Interviewer: What surface does the starting nanobody cover on its target, an ECF-subfamily RNA polymerase sigma-70 factor from Chitinophaga?

The target sequence is MRDENLSISELLVRTADGDETAFAQIHQHYWNEVYALALAFLKSPALAEDIIQEVFIKLWLKRTQLTEIQEFTPYLMVMVRNEIISHLRKAATRQKQLEQYSNGSLSLQELPAASITETTAVINSALASLPPKQQQIFAMSREQGLSHEAIAAQTGLSKKTVANTITIALNAIRTYLHRNGYLYWTGIPLLIKAFQNF

The starting binder is QVQLQESGGGLVQAGGSLRLSCAASGSISSTSLMGWYRQAPGKQRELVAVIFDVLINYADSVKGRFTISRDNAKNTVYLQMDSLRPEDTAVYYCNARDLSSSSESYWGQGTQVTVSS

Predicted structure:
Amino acid sequence: MRDENLSISELLVRTADGDETAFAQIHQHYWNEVYALALAFLKSPALAEDIIQEVFIKLWLKRTQLTEIQEFTPYLMVMVRNEIISHLRKAATRQKQLEQYSNGSLSLQELPAASITETTAVINSALASLPPKQQQIFAMSREQGLSHEAIAAQTGLSKKTVANTITIALNAIRTYLHRNGYLYWTGIPLLIKAFQNF
Amino acid sequence: QVQLQESGGGLVQAGGSLRLSCAASGSISSTSLMGWYRQAPGKQRELVAVIFDVLINYADSVKGRFTISRDNAKNTVYLQMDSLRPEDTAVYYCNARDLSSSSESYWGQGTQVTVSS
């Protein structure tokens, strides 16, 4: 019963041929680990989403070379680290600019507010079709950052049931996004933002 | 399988210092995400410090007082805690996340740190 769960190596081969669905599965497979790493150092869900988006865009652009990578997971984590370093440098520069700016008149703009609102509305629409318990378990995972073990302990469900419920929720959101033109990697950033801003 | 063992906790006067150690047994990558968390009674577990390769980050409440370091040869992560305050009293947990393995995170059993005023 696992013949439909392709290995990362198989997904990379299909991705190299331009299969966007295979690429989306690679993204889904690594999402939690990339997000956890980015959040640990950036402390900002919005910036962690930017890391995921930027890394996976770079992967897609070099997709024909992905099958040449001997160990994909370590390769991916080096890309993530480098993007984190890049964002930390940008954040330090912004702090120096804000400090220089606050010695005079200061006017700050919150860049992602309008984009977050549109993303939230789309994802709320996708989530509305889920049973309330599935929405709750999904929120525990994505808003509270709880592990599947912790969710299982709090809900009285098995770890496997929690994992399956999260998979069902993600697939439902993916299906909704696909029907509305957001299935492929261009829809992945909207999915990621919704997971954080609930 | 990876097992984490914390040591170095204890009772200390405010203003004092402690050094926590977390020894990892088994195969763990030198590029794994490792960190220290703490949980005071009646509070949620919170991040104290995290290290991944050259990246290090601290909770604001401990920045400048605590130092995380890693000895890859000994497979050990340290937390040097200086200028301790009563609010640092908690059970301190070591965490390791093997980024080559989806959703696997390893926790130690914890070590008690008590700072008396």

Designer: It covers a largely helical patch, where target L37, A40, F41, M77 and I84 form a hydrophobic surface bordered by charged E33, K43 and R81. Numbering is sequential along each chain, with no antibody scheme. Every structure is computed, and each effect reflects a model's assessment of the interface rather than a measurement.

Interviewer: What does the binder substitution L33Y do in CDR1?

Designer: It underperforms the parent sequence, our best design so far, in silico. The leucine rests against target L37 and F41, while the tyrosine variant has no reliable pose. A larger ring with a hydroxyl may fit that nonpolar spot poorly.

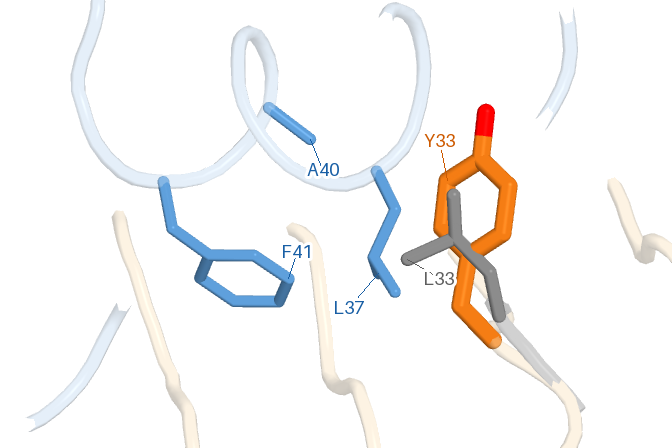
L33Y overlaid on the parent's pose near target L37, A40 and F41, with the old side chain gray, the new orange and the target blue. The close-ups each come from a single predicted structure, whose polar contacts are dashed; the text follows the consensus of the predictions, so the two can differ.

Interviewer: And D53G+I56T in CDR2?

Designer: The pair underperforms in silico, without a dependable pose. Glycine removes a salt bridge to target R81, whereas I56 only grazes target F41. The lost charge is the likelier cause, though it isn't isolated.

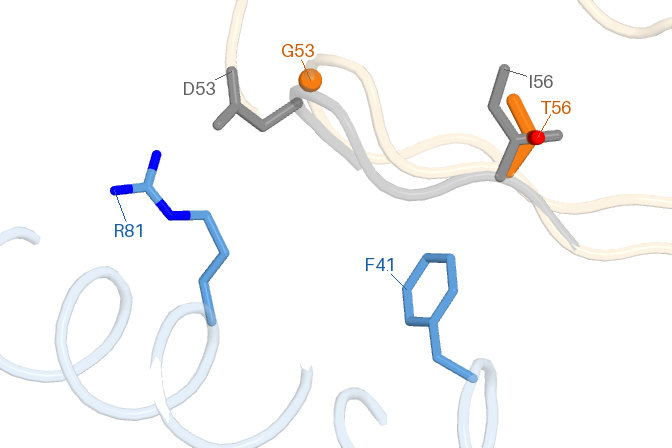
D53G+I56T overlaid on the parent's pose near target F41 and R81.

Interviewer: What about N57I+R97A?

Designer: In silico it underperforms, and its placement is uncertain. In CDR2, N57 hydrogen-bonds to the backbone of target A40; in CDR3, R97 forms a salt bridge with target E33. Neither replacement side chain can do those jobs, so either loss could matter.

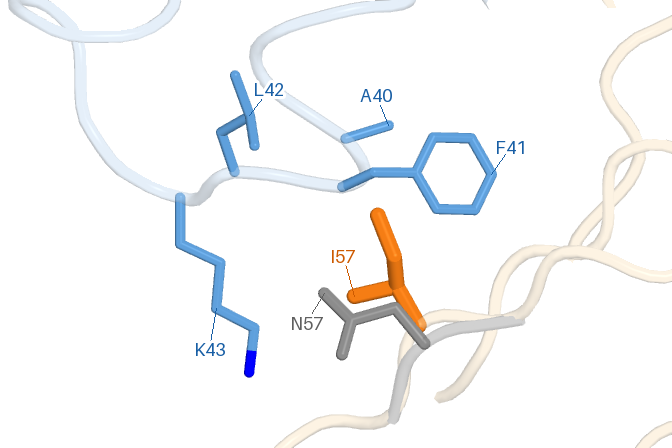
N57I overlaid on the parent's pose near target A40, F41 and K43.

Interviewer: How does I51L+E104S fare?

Designer: It outperforms in silico and becomes the parent sequence. CDR2 position 51 just brushes target F41 before and after, and CDR3 position 104 makes no lasting contact. The binder shifts, bringing its T31 against target T73 and M77 and its S101 against target H29. Any benefit from either substitution looks indirect.

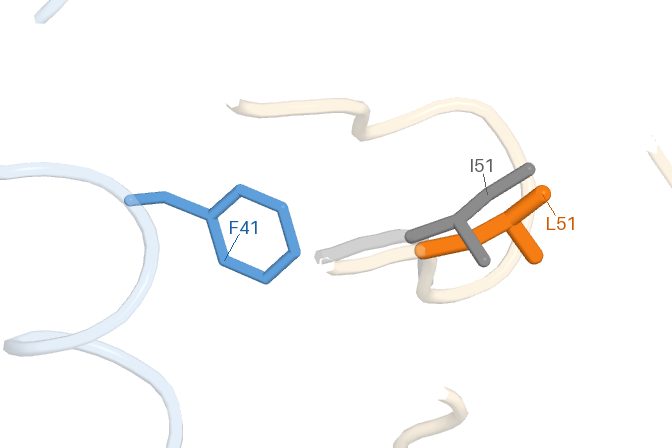
I51L beside target F41.

Interviewer: What happens with V50I+F52Y in CDR2?

Designer: This round underperforms badly in silico. V50 sits on target F41, and F52 on L37 and F41, but the variant has no trustworthy pose. Added bulk or a buried hydroxyl could disturb that close packing.

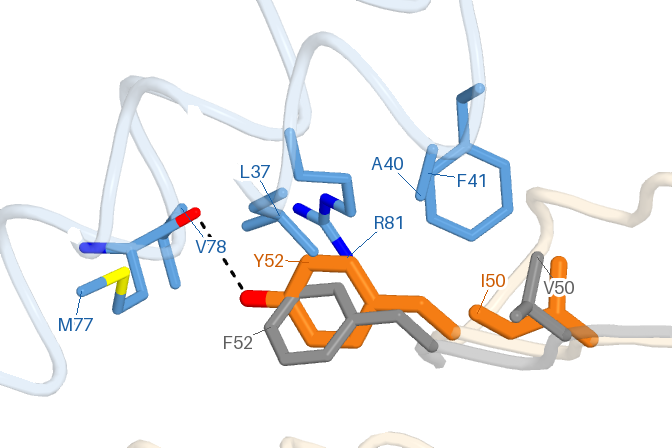
V50I+F52Y near target L37, F41, M77 and R81.

Interviewer: And F52K+S100A?

Designer: It underperforms by a wide margin in silico, with no convincing placement. S100 in CDR3 hardly reaches target E33 and T73. I suspect the lysine more, since it replaces an aromatic ring with a charge against hydrophobic L37 and F41.

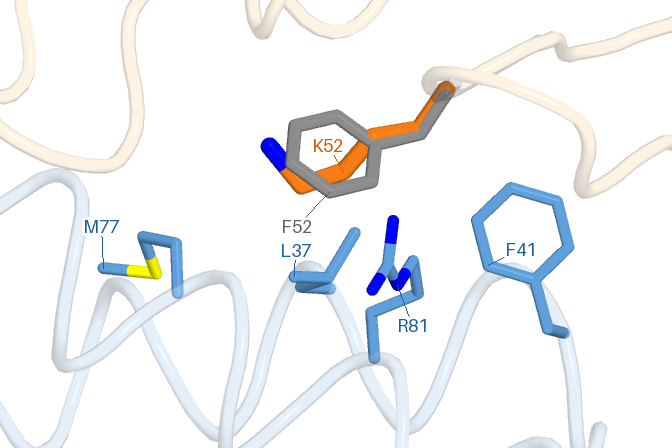
F52K overlaid on the parent's pose near target L37, F41 and R81.

Interviewer: What comes of T31F+R97L?

Designer: Together they outperform in silico, and both carry forward. In CDR1, position 31 moves from target T73, P74 and M77 to P74, V78 and R142. Position 97 trades its E33 salt bridge for packing on target F195. The pose shifts: binder S30 hydrogen-bonds to target R142, and binder D53 gains a salt bridge to R142 and a backbone hydrogen bond to R174. Binder Y58 and S103 lose their hydrogen bonds to target K43 and E33. The new contacts seem to outweigh the losses, but neither substitution gets sole credit.

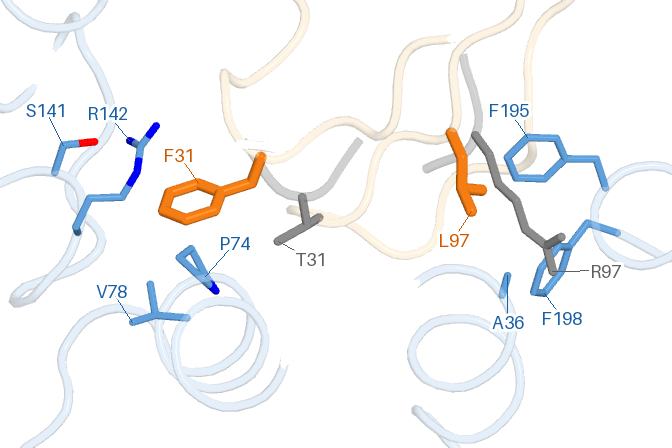
T31F+R97L, with the old binder overlaid on the new pose, near target P74, V78, R142 and F195.

Interviewer: How about F31N+L97W?

Designer: That combination underperforms in silico. Asparagine loses target V78 and only skims P74 and R142. Tryptophan keeps F195 and adds target E33, A36 and F198, while binder S103 regains its E33 hydrogen bond. Those gains may not repay the lost packing at 31.

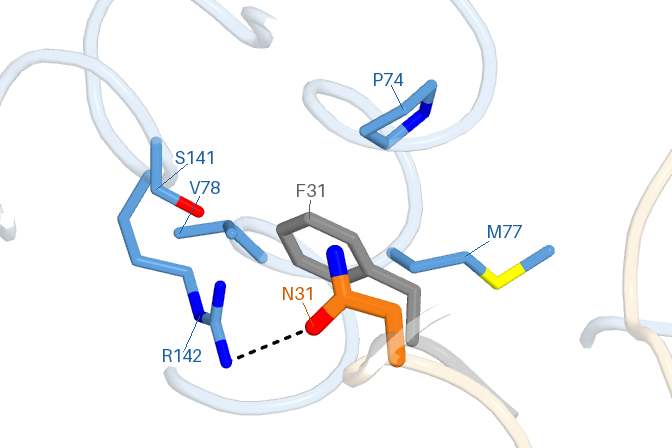
F31N near target P74, V78 and R142.

Interviewer: And F31N+V54I?

Designer: It also underperforms in silico. N31 keeps only target P74. In CDR2, V54 lies against target R81, I173 and L177, but isoleucine merely grazes L170 and R174. The pose moves, separating binder I56 from target W185 and binder A73 from target K160. Both asparagine rounds suggest that 31 prefers a hydrophobic side chain, though neither isolates it.

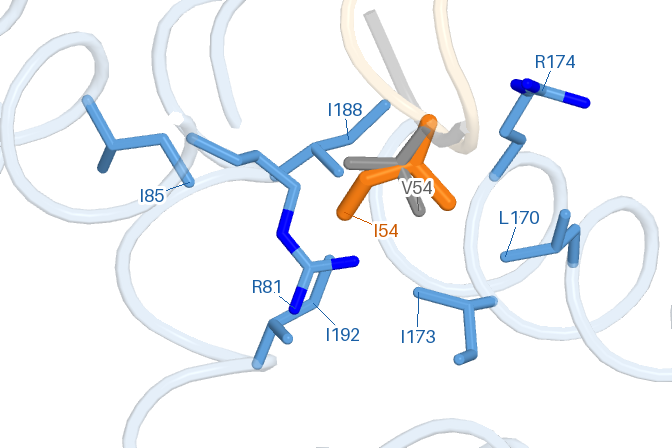
V54I near target R81, L170, I173 and R174.

Interviewer: What does F31T+L51I give?

Designer: In silico, it underperforms severely, and no clear pose emerges. Threonine offers less surface than the ring that covers target P74, V78 and R142, while L51 only lightly touches target F41 and R174. Both residues occur in the starting binder, so their effect apparently depends on context.

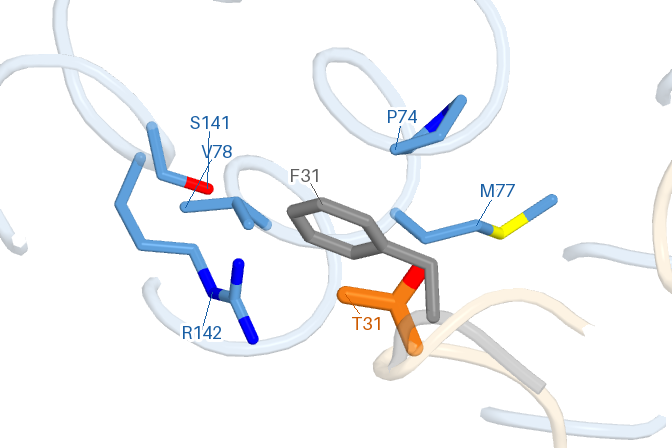
F31T near target P74, V78 and R142.

Interviewer: What about I56Y+Y58N in CDR2?

Designer: The variant falls far short, underperforming in silico with no reliable pose. I56 contacts target R174 and W185, and Y58 also leans on W185. Enlarging one while shrinking the other may spoil that fit.

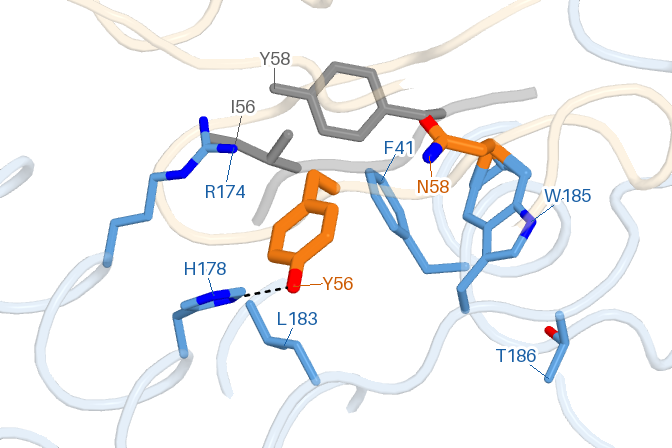
I56Y+Y58N near target R174, W185 and T186.

Interviewer: And N57V alone?

Designer: It underperforms heavily in silico, leaving the pose unresolved. The asparagine hydrogen-bonds to the backbone of target A40 and to T186, and nestles against F41, W185 and I188. Valine has no amide, and neither does the isoleucine tried earlier, so those hydrogen bonds probably matter.

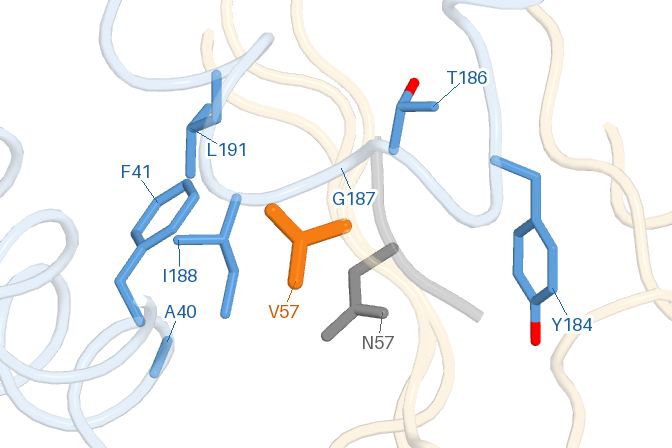
N57V near target A40, F41, T186 and I188.

Interviewer: How does S30R+L99Q do?

Designer: Here the design underperforms sharply in silico and cannot be placed with confidence. In CDR1, arginine replaces a small hydrogen-bond partner of target R142 with a bulky like charge. In CDR3, glutamine puts a polar group where leucine meets target E33, L37 and M77. Either could be responsible.

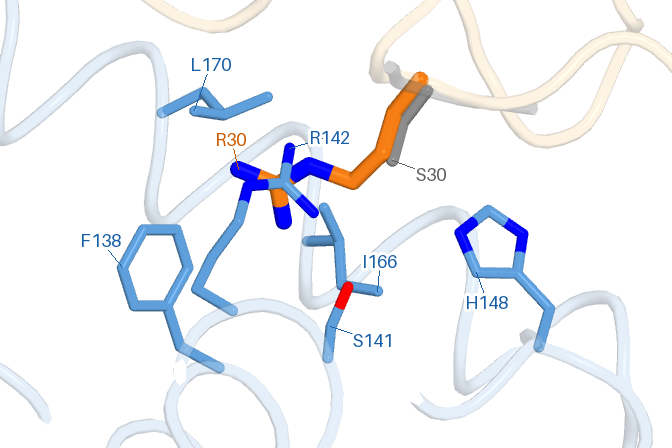
S30R overlaid on the parent's pose near target R142 and H148.

Interviewer: What about L99V+S105T in CDR3?

Designer: This pair outperforms in silico, giving a new parent sequence. Valine keeps only target M77, and position 105 has no persistent contact either way. Binder S103 gains packing and a hydrogen bond with target E33, while binder A73 leaves target K160. The contacts don't clearly explain the improvement.

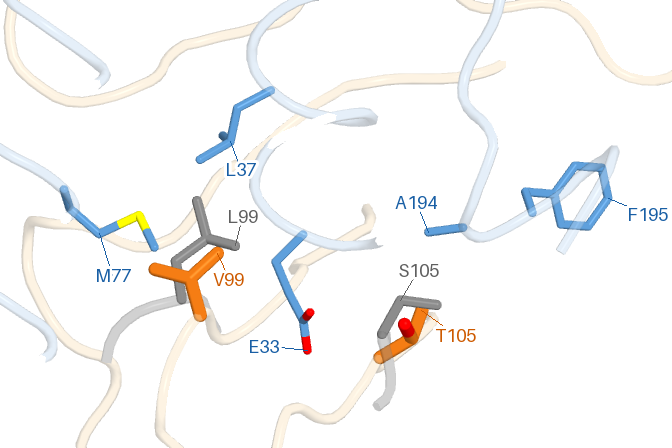
L99V+S105T near target E33, L37 and M77.

Interviewer: And V54W?

Designer: By itself it underperforms greatly in silico, with no credible pose. Valine tucks against target I173 and L177, and its backbone hydrogen-bonds to R174. Tryptophan is probably too large for that space.

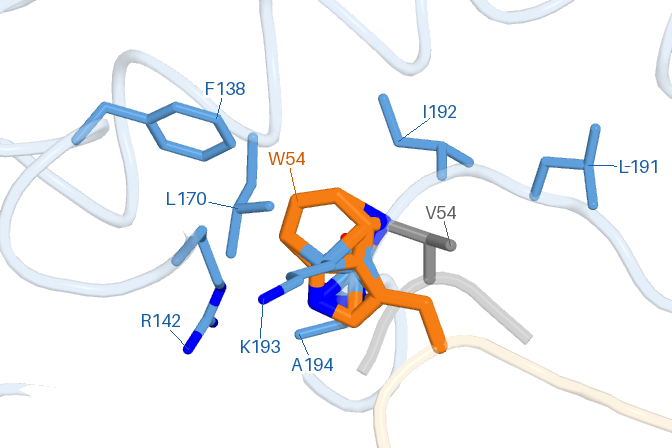
V54W near target F138, R142, L170 and I192.

Interviewer: What happens with Y58N+S100G?

Designer: It roughly ties in silico, so the parent sequence stays. Position 58 goes from grazing target T186 to resting on it, and position 100 from no stable contact to brushing target H29, E33 and T73. Binder V99 gains target Y30, but binder S103 loses E33. This tolerance of N58 points toward I56Y in the earlier pair, although the parent differs.

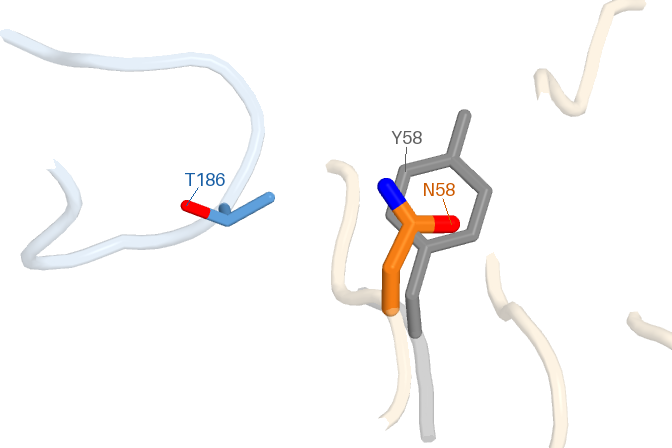
Y58N beside target T186.

Interviewer: And L51I+V99L?

Designer: The result is about level in silico, and neither is kept. Isoleucine settles against target R174, which L51 only skims, and L99 adds target E33 to M77. Both positions seem to accept similar aliphatic residues, making F31T the stronger suspect in F31T+L51I.

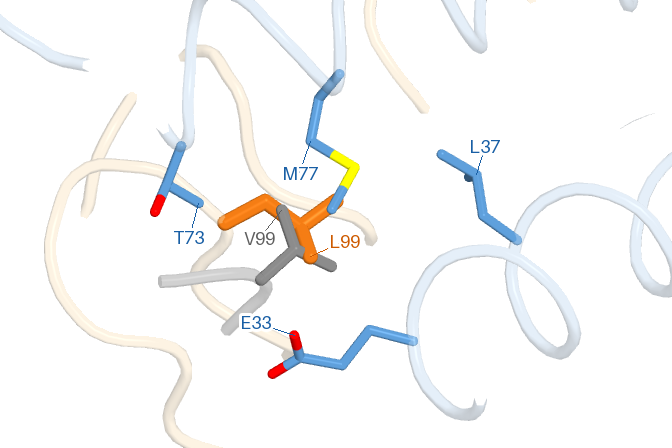
V99L near target E33, L37, T73 and M77.

Interviewer: What does F31L do?

Designer: It outperforms in silico and is kept. Leucine touches the same target residues as phenylalanine: P74, M77, V78 and R142. Binder A73 gains target A163, and binder V99 gains target Y30 and T73. Binder V54 loses its hydrogen bond to R174, and binder S103 lets go of E33. A smaller side chain that remains hydrophobic may let the binder settle better.

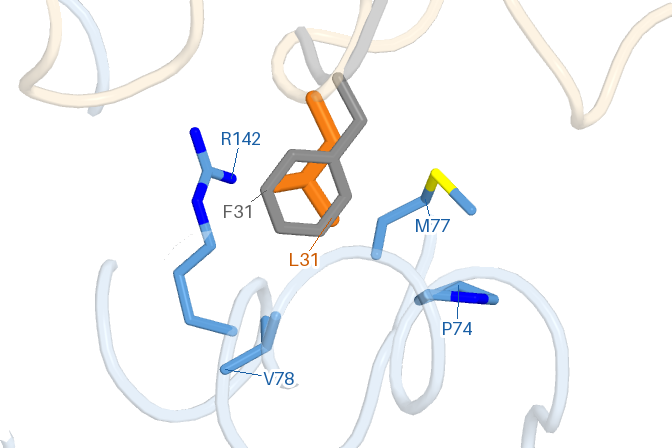
F31L near target P74, M77, V78 and R142.

Interviewer: Which design is best overall?

Designer: The one carrying T31L+I51L+R97L+L99V+E104S+S105T. It far outperforms the start in silico, with a confidently predicted interface.

Its sequence is QVQLQESGGGLVQAGGSLRLSCAASGSISSLSLMGWYRQAPGKQRELVAVLFDVLINYADSVKGRFTISRDNAKNTVYLQMDSLRPEDTAVYYCNALDVSSSSSTYWGQGTQVTVSS

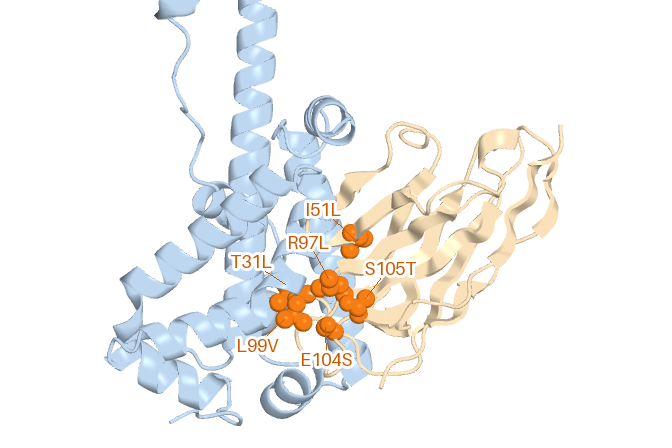
The final complex, with the target pale blue, the binder pale orange and side chains that differ from the start as orange spheres.

Interviewer: So what does this target want from a binder?

Designer: The predictions favor a hydrophobic center, with binder L33, V50, F52 and L55 around target F41. They favor leucine at 31 against target P74, M77, V78 and R142, a compact valine at 54 against I173 and W185, and an aliphatic residue at 99 against M77.

Around that center, they favor specific polar partners: binder N57 for the backbone of target A40, D53 for target R81 and R142, and S30 for target R142 and H148. Binder S104 hydrogen-bonds to target E33, and framework N72 to target T167.

They argue against tyrosine at 33, tryptophan at 54 and valine at 57. With less certainty, because these come from paired substitutions, they also disfavor polar residues at 31 or 99, a hydroxyl or charge at 52, tyrosine at 56, losing the acid at 53, and placing a positive charge beside target R142.